# Reading an antibody interface on a rhodanese-like protein

The starting design was an antibody Fv, a pair of heavy and light variable domains, set against a rhodanese-like domain-containing protein from the Terrabacteria group. Every structure and binding effect described here was computed rather than measured.

Target sequence: MNRLDYFKARLEANMSPMEYRKAKKEHPENYVLVDVRVGPVTVRKEVLEGATVIPLNELQDRMSELPKEKTIVLYCWDTWCTLASKAAVLLLENGFDAKELYGGLAAWKTLDFPTLGLSEEASSSNGDSGVDCEC

Starting design: VH: QVQLVQSGAEVKKPGASVKVSCKAFGYNFTDRAIHWVRQAPGQGLEWVGWISPKKDKTNYAQKFQGRVTMTRDTSISTAYMELSRLRSDDTAVYYCARDLFAVKTEQIWGQGTMVTVSS VL: DIQMTQSPSSVSASVGDRVTIACRASESISKFLNWYQQRPGKAPQLLIYAASKLQSGVPSRFSGSGSGTDFTLTINSLQPEDFATYYCQQYYRNGSTFGGGTKLEIK

Folding the sequences together gives this model.
């Protein structure tokens, strides 16, 4: 794989927060945003507006809950968190259309886009460890 | 009201083609997938294929590869299924449906279109 | 294509009975399985998605279980409106397959 091929693939596999919001506004039924961060609610604290919460350690058992007709857009904490890329691989191997939200929660907040508080009811799992252990 | 309304019954001879239409009402047709399912008289359900809102990508059951074409015209919110080289065992009710692979989303089915293939 | 085998093909039961319907996939489909109810002359209606998740508006007497290749639909305390034909459907990869159906008849 040469450098040109890598950058073309990277563009195809990712959506920036701005690209996602434009695409969602123009085609609101085409996308499902999924938060794959792991760890307790007290560490995660908040979620991107409109996101479905499925921690990566639950995704294998719960991906059948996601629609295959839509594009699944996955996010984690930031560019250093590999959980969204791992989730994308798992979903793509199982017949989904999947992309990563580039820059994750950190980029979203830097751009001043809305988040919601994460409650125990919004999370299906407390996870086995905090963010520092799973990224 | 959200609904799918299909074209009327068709009678065809073996070797002909049929094109069934499915018009959508009450939702954003452009953004949702349409599936086609058939059911021969007294028989079970058979998935024919689907057309995705993502660049109109299609996927067909292997049994229908080479004989079925699914298209859509978003300007009139209508999906089409064309089945060629018809045989008597293609006699069935053909349904269009929205979101057969969706979860938590209400599935919407058309009323069905009877296609009869007889000599 | 993944083959779905449904059993029994028919079952007779009385109101109040518990009925179990089986569905087997020719290869693992994880939990990518739906269950449908179809009344004569009507389009199918979704009962269960993701093998075990109850669709909105479906009575709690319906339940689904299973993963991999073996799945069951259970109807507890049959009601008169439950006499219909039931289908499983896999949606594992890029396509779908229905089972052959199970006709539930009043005894």
């Amino acid at each position: 794989m040469n450098r040109l091929d890598y950058f073309k693939a990277r563009l195809e596999a990712n959506m920036s927060p701005m690209e996602y919001r434009k695409a969602k506004k123009e085609h609101p039924e085409n996308y499902v945003l999924v938060d794959v961060r792991v760890g307790p609610v007290t560490v995660r604290k908040e979620v991107l507006e409109g996101a479905t919460v499925i921690p990566l350690n639950e995704l294998q058992d719960r991906m059948s809950e996601l629609p295959k007709e839509k594009t699944i857009v996955l996010y984690c904490w930031d560019t250093w968190c590999t959980l969204a890329s791992k989730a994308a691989v798992l979903l793509l191997e199982n017949g989904f259309d999947a992309k990563e939200l580039y820059g994750g929660l950190a980029a979203w907040k830097t751009l001043d886009f809305p988040t919601l508080g994460l409650s125990e009811e919004a999370s299906s799992s407390n996870g086995d460890s905090g963010v520092d252990c799973e990224c | 009201q959200v609904q799918l309304v299909q074209s009327g019954a068709e009678v065809k001879k073996p070797g002909a083609s049929v094109k069934v239409s499915c018009k959508a009402f009450g939702y954003n047709f452009t953004d949702r997938a349409i599936h086609w399912v058939r059911q021969a008289p007294g028989q079970g359900l058979e998935w024919v294929g689907w057309i995705s809102p993502k660049k109109d990508k299609t996927n067909y059951a292997q049994k229908f590869q080479g004989r079925v074409t699914m298209t859509r015209d978003t300007s009139i919110s209508t999906a089409y299924m064309e089945l060629s080289r018809l045989r008597s065992d293609d006699t069935a009710v053909y349904y269009c449906a929205r979101d057969l692979f969706a979860v938590k989303t209400e599935q919407i089915w058309g009323q069905g279109t009877m296609v009869t293939v007889s000599s | 294509d993944i083959q779905m085998t449904q059993s029994p093909s028919s079952v007779s039961a009385s109101v109040g009975d518990r009925v179990t319907i089986a569905c087997r996939a020719s290869e693992s489909i994880s939990k990518f399985l739906n269950w449908y109810q179809q009344r004569p002359g009507k389009a199918p209606q979704l009962l269960i998605y993701a093998a075990s998740k109850l669709q909105s508006g479906v009575p709690s007497r319906f339940s689904g279980s299973g993963s991999g290749t073996d799945f069951t639909l259970t109807i507890n305390s049959l009601q008169p409106e439950d006499f219909a034909t039931y289908y499983c459907q896999q949606y594992y990869r890029n396509g779908s397959t229905f089972g052959g159906g199970t006709k539930l008849e009043i005894k």

Residues are numbered sequentially along each chain, not by an antibody convention.

The Fv sat over the target loop containing Lys68 and Glu69. The heavy chain surrounded Glu69 with side chains and backbone hydrogen bonds, and also reached target His27, Glu29 and Asn30. The light chain held target Lys68 through its CDR-L3 backbone and covered target Met63, Ser64, Glu65 and Phe96.

## Trial 1: heavy F101H

Heavy F101H, in CDR-H3, was predicted to be strongly affinity-reducing. Phe101 had rested against target Lys68 and Glu69 while its backbone hydrogen-bonded to Glu69. With histidine, the complex could not be modelled reliably. A smaller, more polar ring may cover the carbon stretches of those charged side chains less well.

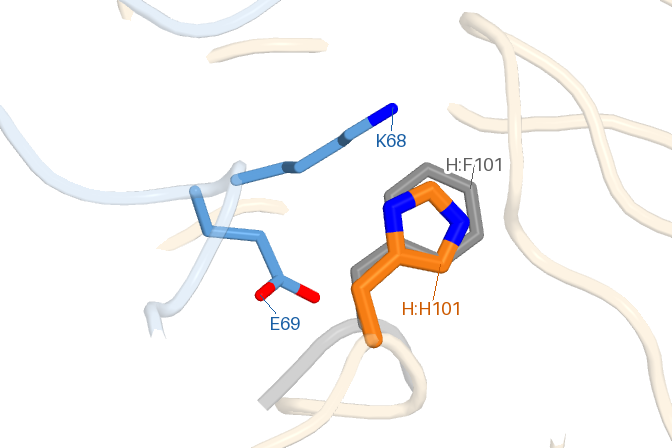
Heavy F101H beside target Lys68 and Glu69, with the old side chain gray, the new one orange and target residues blue. In every panel, a dashed line is a polar contact in that particular model; only those that persist from model to model count as bonds in the text.

## Trial 2: heavy W50R

With heavy W50R, in CDR-H2, predicted binding went down sharply. Trp50 had lain against target Glu69, and the variant had no dependable placement. Arginine might seem a natural partner for glutamate, but its charge apparently could not replace the broad, rigid indole surface.

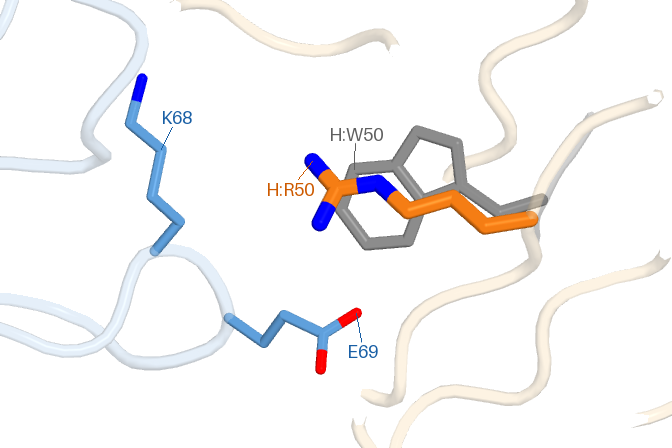
Heavy W50R beside target Lys68 and Glu69.

## Trial 3: light Y91I

The light Y91I variant, altered in CDR-L3, was modelled as a worse binder than the current lead, still the starting design. Isoleucine kept the backbone hydrogen bond to target Lys68 but could not reproduce tyrosine's bond to the target Ser64 backbone. Light Ala50 and Lys53 also lost their respective packing and salt bridge with target Glu65. The tyrosine probably helped seat this edge.

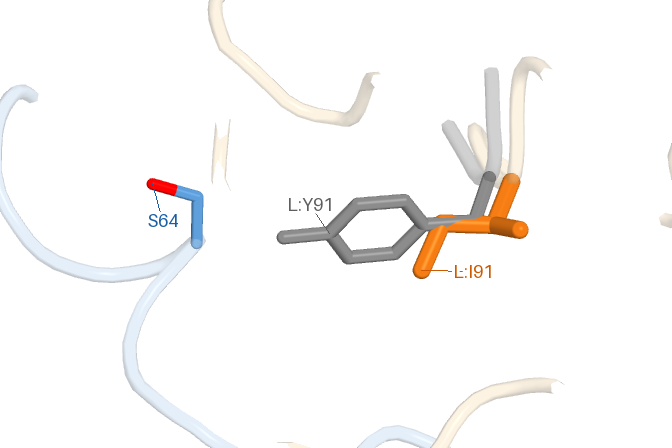
Light Y91I beside target Ser64.

## Trial 4: heavy L100T and light A50H

Heavy L100T in CDR-H3 and light A50H in CDR-L2 were together predicted to be strongly affinity-reducing. Leu100 had bonded to target Glu69 through its backbone, while Ala50 fitted against target Ser64 and Glu65. No trustworthy arrangement emerged for the variant. Crowding by histidine or a disturbed heavy loop could be responsible, but neither mutation was tested alone.

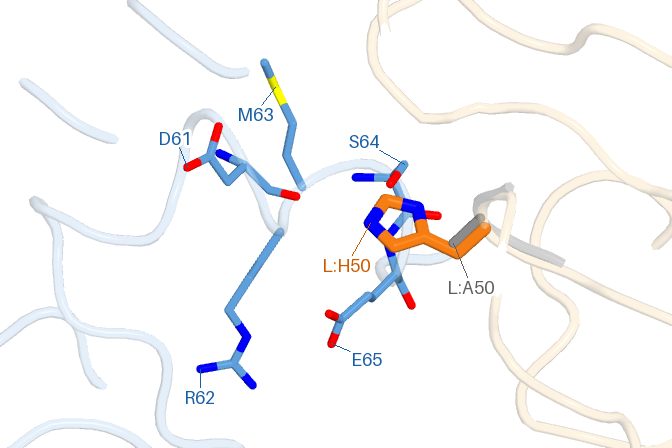
Light A50H, laid onto the earlier design's pose, beside target Asp61 through Glu65.

## Trial 5: heavy R32H and light S30N

With heavy R32H in CDR-H1 and light S30N in CDR-L1, predicted binding went up. Arg32 had formed a salt bridge with target Glu29 but sat near the positive target Lys70. Histidine hydrogen-bonded to Glu29, plausibly with less repulsion. Light Asn30 bonded to the backbone of target Gln60, which serine had only grazed.

Elsewhere, heavy Asp31 gained a bond to the target Glu29 backbone, while light Lys53 lost its salt bridge with target Glu65. Neither mutation could be credited separately, and both were carried forward in the current lead.

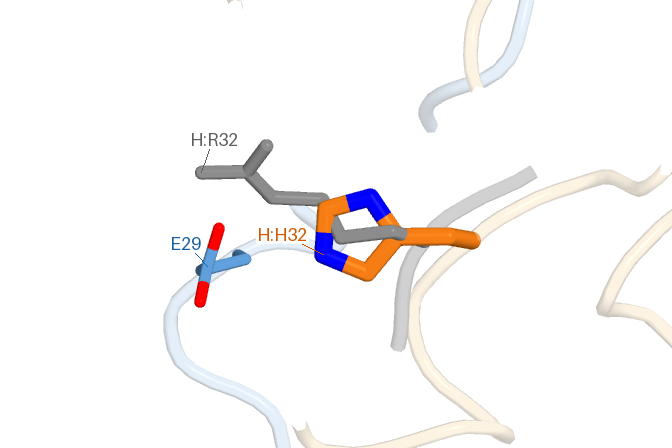
Heavy R32H beside target Glu29.

## Trial 6: heavy V103P

The heavy V103P variant, altered in CDR-H3, looked like a better binder in the predictions and became the current lead. Valine had touched target Pro67, whereas proline lay along Glu65, Leu66 and Pro67. Light Tyr91 also regained its bond to the target Ser64 backbone. Proline restricts backbone motion and may have held the loop in a complementary shape.

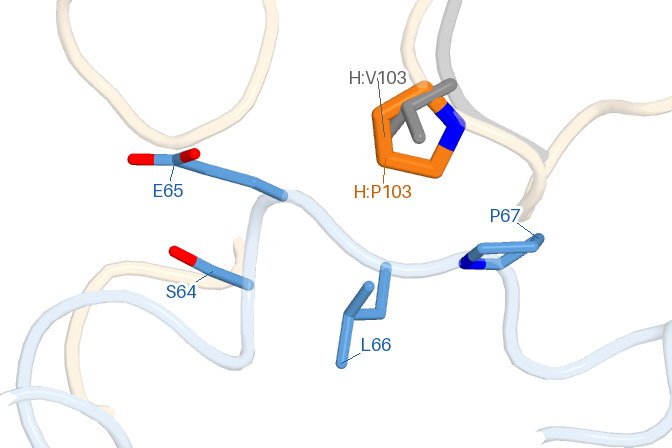
Heavy V103P beside target Ser64, Glu65, Leu66 and Pro67.

## Trial 7: light N94Q

Light N94Q, in CDR-L3, was predicted to be affinity-neutral and was not kept. Asparagine had only brushed target Gly95, and the longer glutamine found no lasting partner. The position appeared peripheral.

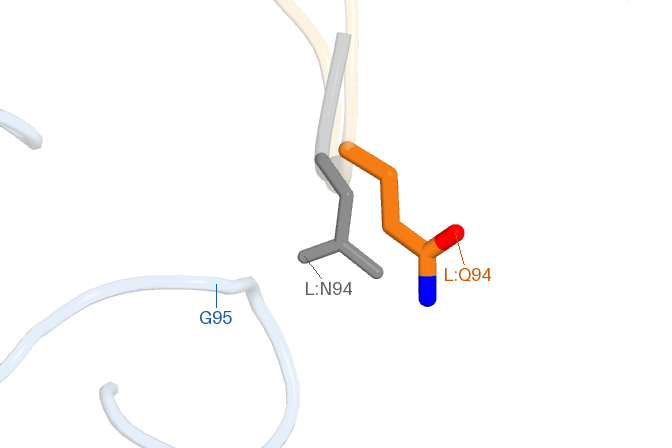
Light N94Q near target Gly95.

## Trial 8: light F32V

With light F32V, in CDR-L1, computed binding went down. Phe32 had nestled among target Met63, Ser64, Lys68 and Phe96, whereas valine reached only Ser64. Contacts around target Glu69 also rearranged. Valine was probably too short to fill this partly nonpolar patch.

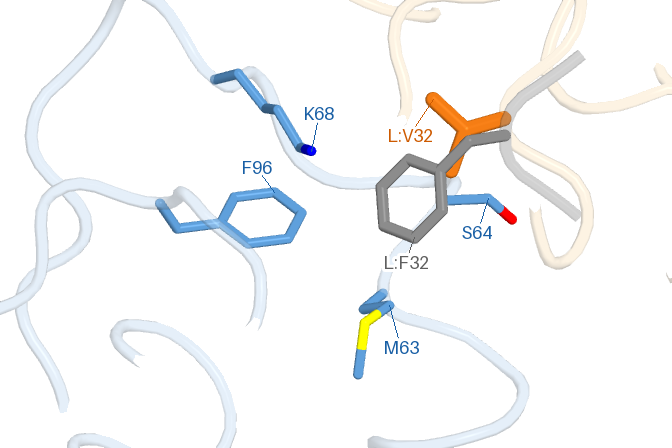
Light F32V beside target Met63, Ser64, Lys68 and Phe96.

## Trial 9: light Y92F

The light Y92F variant, altered in CDR-L3, was modelled as neither a better nor a worse binder than the current lead, so tyrosine stayed. Removing the hydroxyl broke a hydrogen bond to target Asn94, but the backbone bond to target Lys68 survived. The hydroxyl seemed dispensable.

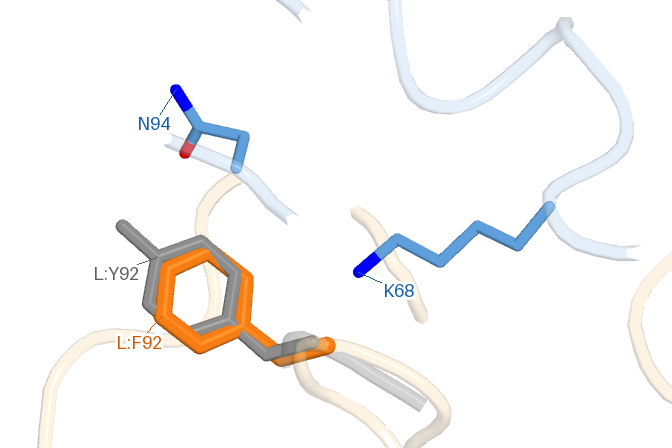
Light Y92F beside target Lys68 and Asn94.

## Trial 10: heavy D31T

Heavy D31T, in CDR-H1, was predicted to be strongly affinity-reducing. Asp31 had fitted against target His27, Glu29 and Asn30, hydrogen-bonding to His27 and the Glu29 backbone. Threonine retained only the packing against Asn30. Its neutral, branched side chain apparently could not hold this loop as aspartate had.

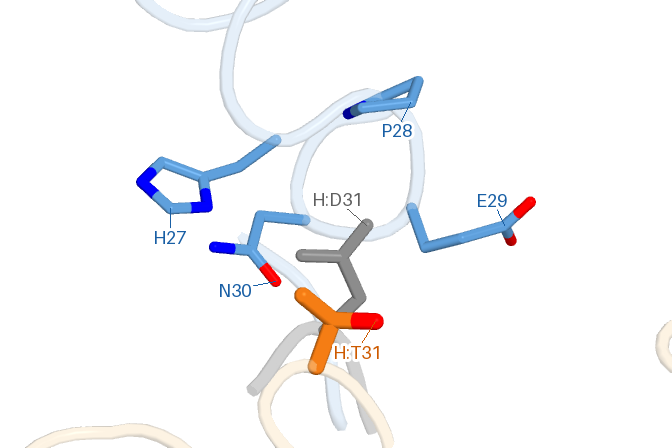
Heavy D31T beside target His27, Pro28, Glu29 and Asn30.

## Trial 11: heavy T105E

With heavy T105E, in CDR-H3, predicted binding stayed about level, and the mutation was not kept. Threonine had scarcely reached target Lys70, whereas glutamate formed a salt bridge with it. The cost of taking water away from charged groups may have cancelled their attraction.

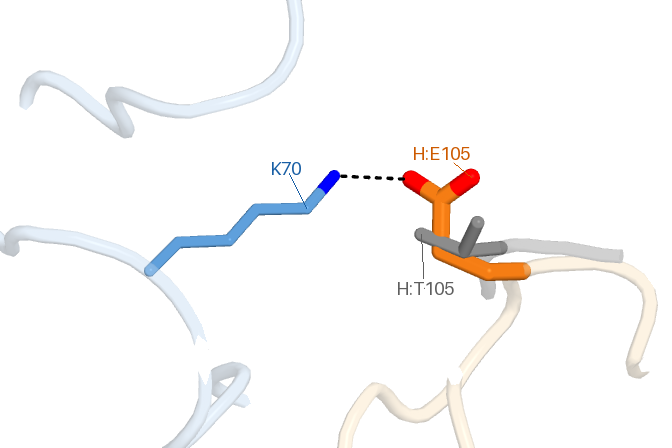
Heavy T105E beside target Lys70.

## Trial 12: heavy D31S

The heavy D31S variant looked like a worse binder than the current lead in the predictions. Serine hydrogen-bonded to target Asn30 but gave up aspartate's contacts with His27 and Glu29. That new bond may explain why it cost less than threonine, although neither hydroxyl side chain could replace aspartate.

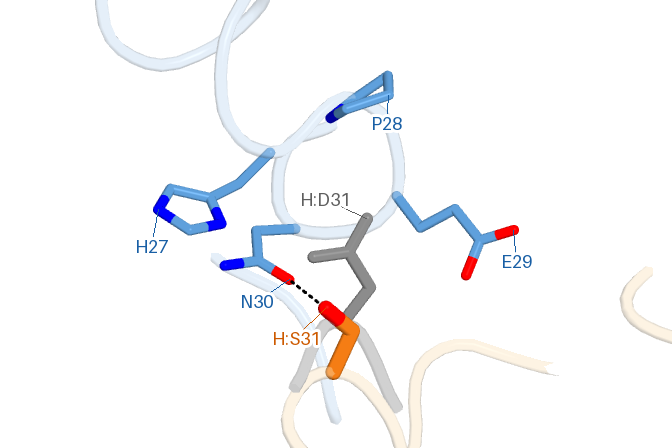
Heavy D31S beside target His27, Pro28, Glu29 and Asn30.

## Trial 13: heavy K54R and light F32Y

Heavy K54R in CDR-H2 and light F32Y in CDR-L1 were together predicted to be strongly affinity-reducing. Lys54 had skimmed target Asn30 and Tyr31, while arginine lay against His27 and Asn30 and bonded to His27. Light Tyr32 kept phenylalanine's packing partners, though light Tyr92 lost its bond to target Asn94. These contacts did not explain so large a decline.

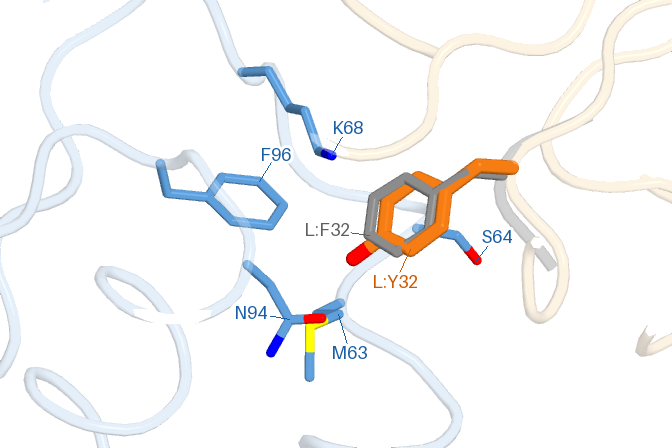
Light F32Y beside target Met63, Ser64, Lys68, Asn94 and Phe96.

## Trial 14: heavy W50R and light F32T

With heavy W50R and light F32T, computed binding fell steeply. Arg50 replaced tryptophan's packing against target Glu69 with a salt bridge, and Thr32 touched only Ser64 of the target patch that phenylalanine had covered. Backbone bonds from heavy Leu100 to target Glu69 and from light Tyr91 to target Lys68 disappeared. Given trials 2 and 8, both aromatic losses plausibly contributed.

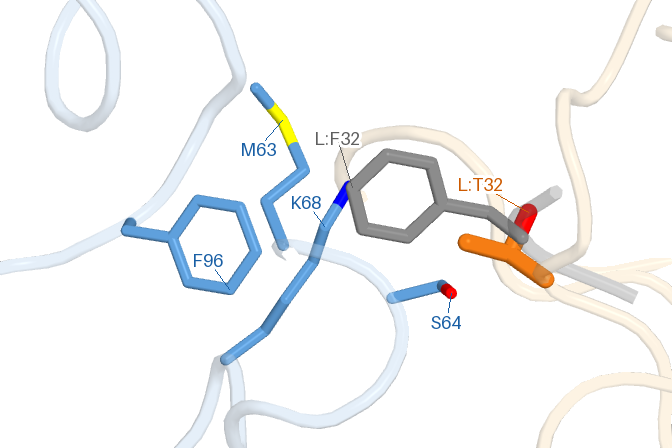
Light F32T beside target Met63, Ser64, Lys68 and Phe96.

## Trial 15: light R93G

The light R93G variant, altered in CDR-L3, was modelled as a better binder and became the current lead. Arg93 had bonded through its backbone to target Lys68 and through its side chain to the target Glu93 backbone. Glycine merely grazed Lys68, so the contacts did not account for the gain. Its backbone freedom may have relieved strain in the loop.

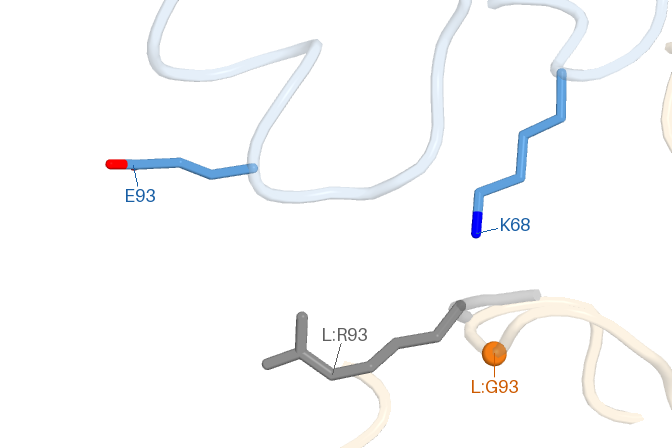
Light R93G beside target Lys68 and Glu93.

## Trial 16: heavy F101I and light Y91H

Heavy F101I and light Y91H were together predicted to be strongly affinity-reducing. Ile101 lay against target Lys68 and Glu69 but lacked phenylalanine's backbone bond to the Lys68 backbone. His91 still bonded to Lys68 but lost tyrosine's bond to the target Ser64 backbone. Heavy Lys54 also lost its bond to target Thr71. Both mutated positions had been sensitive earlier, and their shares could not be separated.

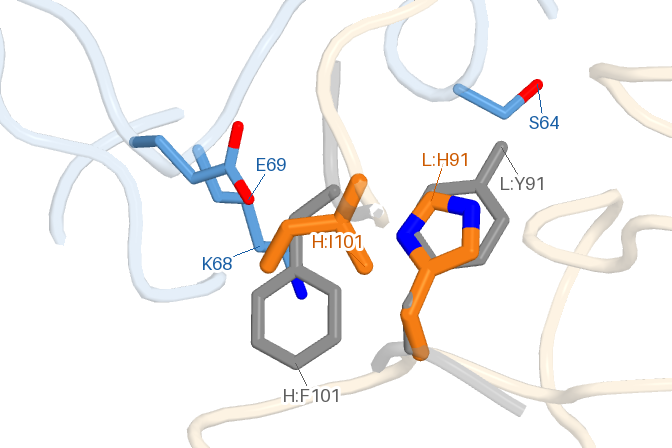
Heavy F101I and light Y91H beside target Ser64, Lys68 and Glu69.

## Trial 17: light F32Y

With light F32Y alone, predicted binding went down sharply. Tyrosine still met target Ser64, Lys68 and Phe96 but no longer Met63. Light Asn30 lost its bond to target Gln60, and light Tyr92 its bonds to target Lys68 and Asn94. The added hydroxyl probably fitted poorly and displaced its neighbours. This mutation could therefore explain trial 13, leaving the effect of heavy K54R unresolved.

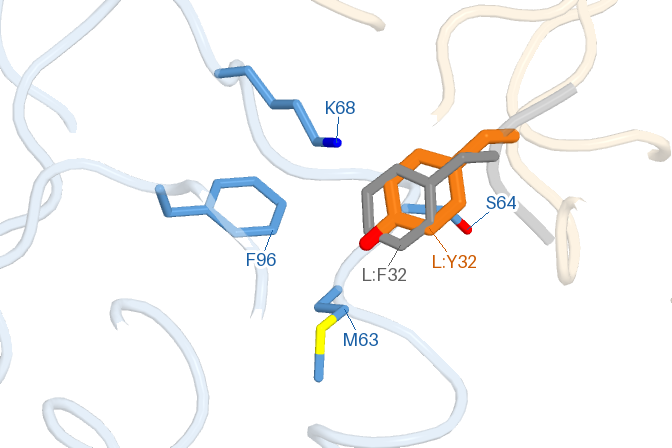
Light F32Y beside target Met63, Ser64, Lys68 and Phe96.

## The final design

The best design came from trial 15 and carried heavy R32H and V103P with light S30N and R93G. It was predicted to bind far better than the start, and its interface was modelled with confidence.

Final design: VH: QVQLVQSGAEVKKPGASVKVSCKAFGYNFTDHAIHWVRQAPGQGLEWVGWISPKKDKTNYAQKFQGRVTMTRDTSISTAYMELSRLRSDDTAVYYCARDLFAPKTEQIWGQGTMVTVSS VL: DIQMTQSPSSVSASVGDRVTIACRASESINKFLNWYQQRPGKAPQLLIYAASKLQSGVPSRFSGSGSGTDFTLTINSLQPEDFATYYCQQYYGNGSTFGGGTKLEIK

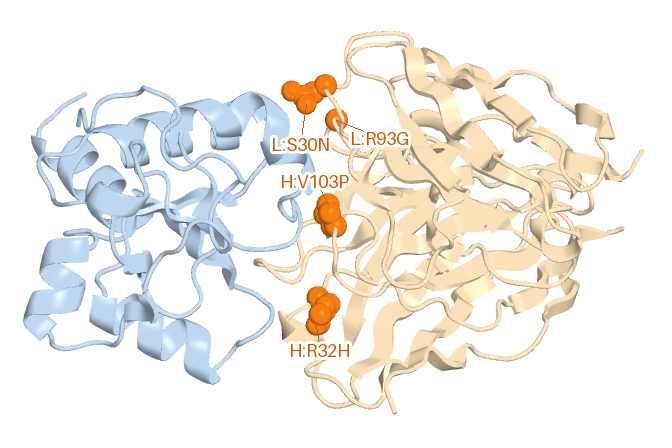
The final complex, with the target pale blue, the binder pale orange and side chains that differ from the start as orange spheres.

## What this target wants from a binder

The predictions favored a close fit around target Lys68 and Glu69, built from CDR-H3 and CDR-L3 backbone hydrogen bonds and the rings of heavy His35, Trp50 and Phe101. On either side, they preferred aspartate at heavy 31 for the target His27 loop, tyrosine at light 91 for the target Ser64 backbone, and phenylalanine at light 32 for the patch around target Met63 and Phe96.

They also favored proline at heavy 103 and glycine at light 93, possibly for loop shape, and the pairing of heavy His32 with light Asn30. Light 92, light 94 and heavy 105 tolerated the mutations tried without benefiting.

By these predictions, a designer should avoid replacing the central aromatic residues, shrinking light Phe32 or adding a hydroxyl to it, and exchanging heavy Asp31 for a small neutral residue. A new salt bridge was not, by itself, reason to expect tighter binding.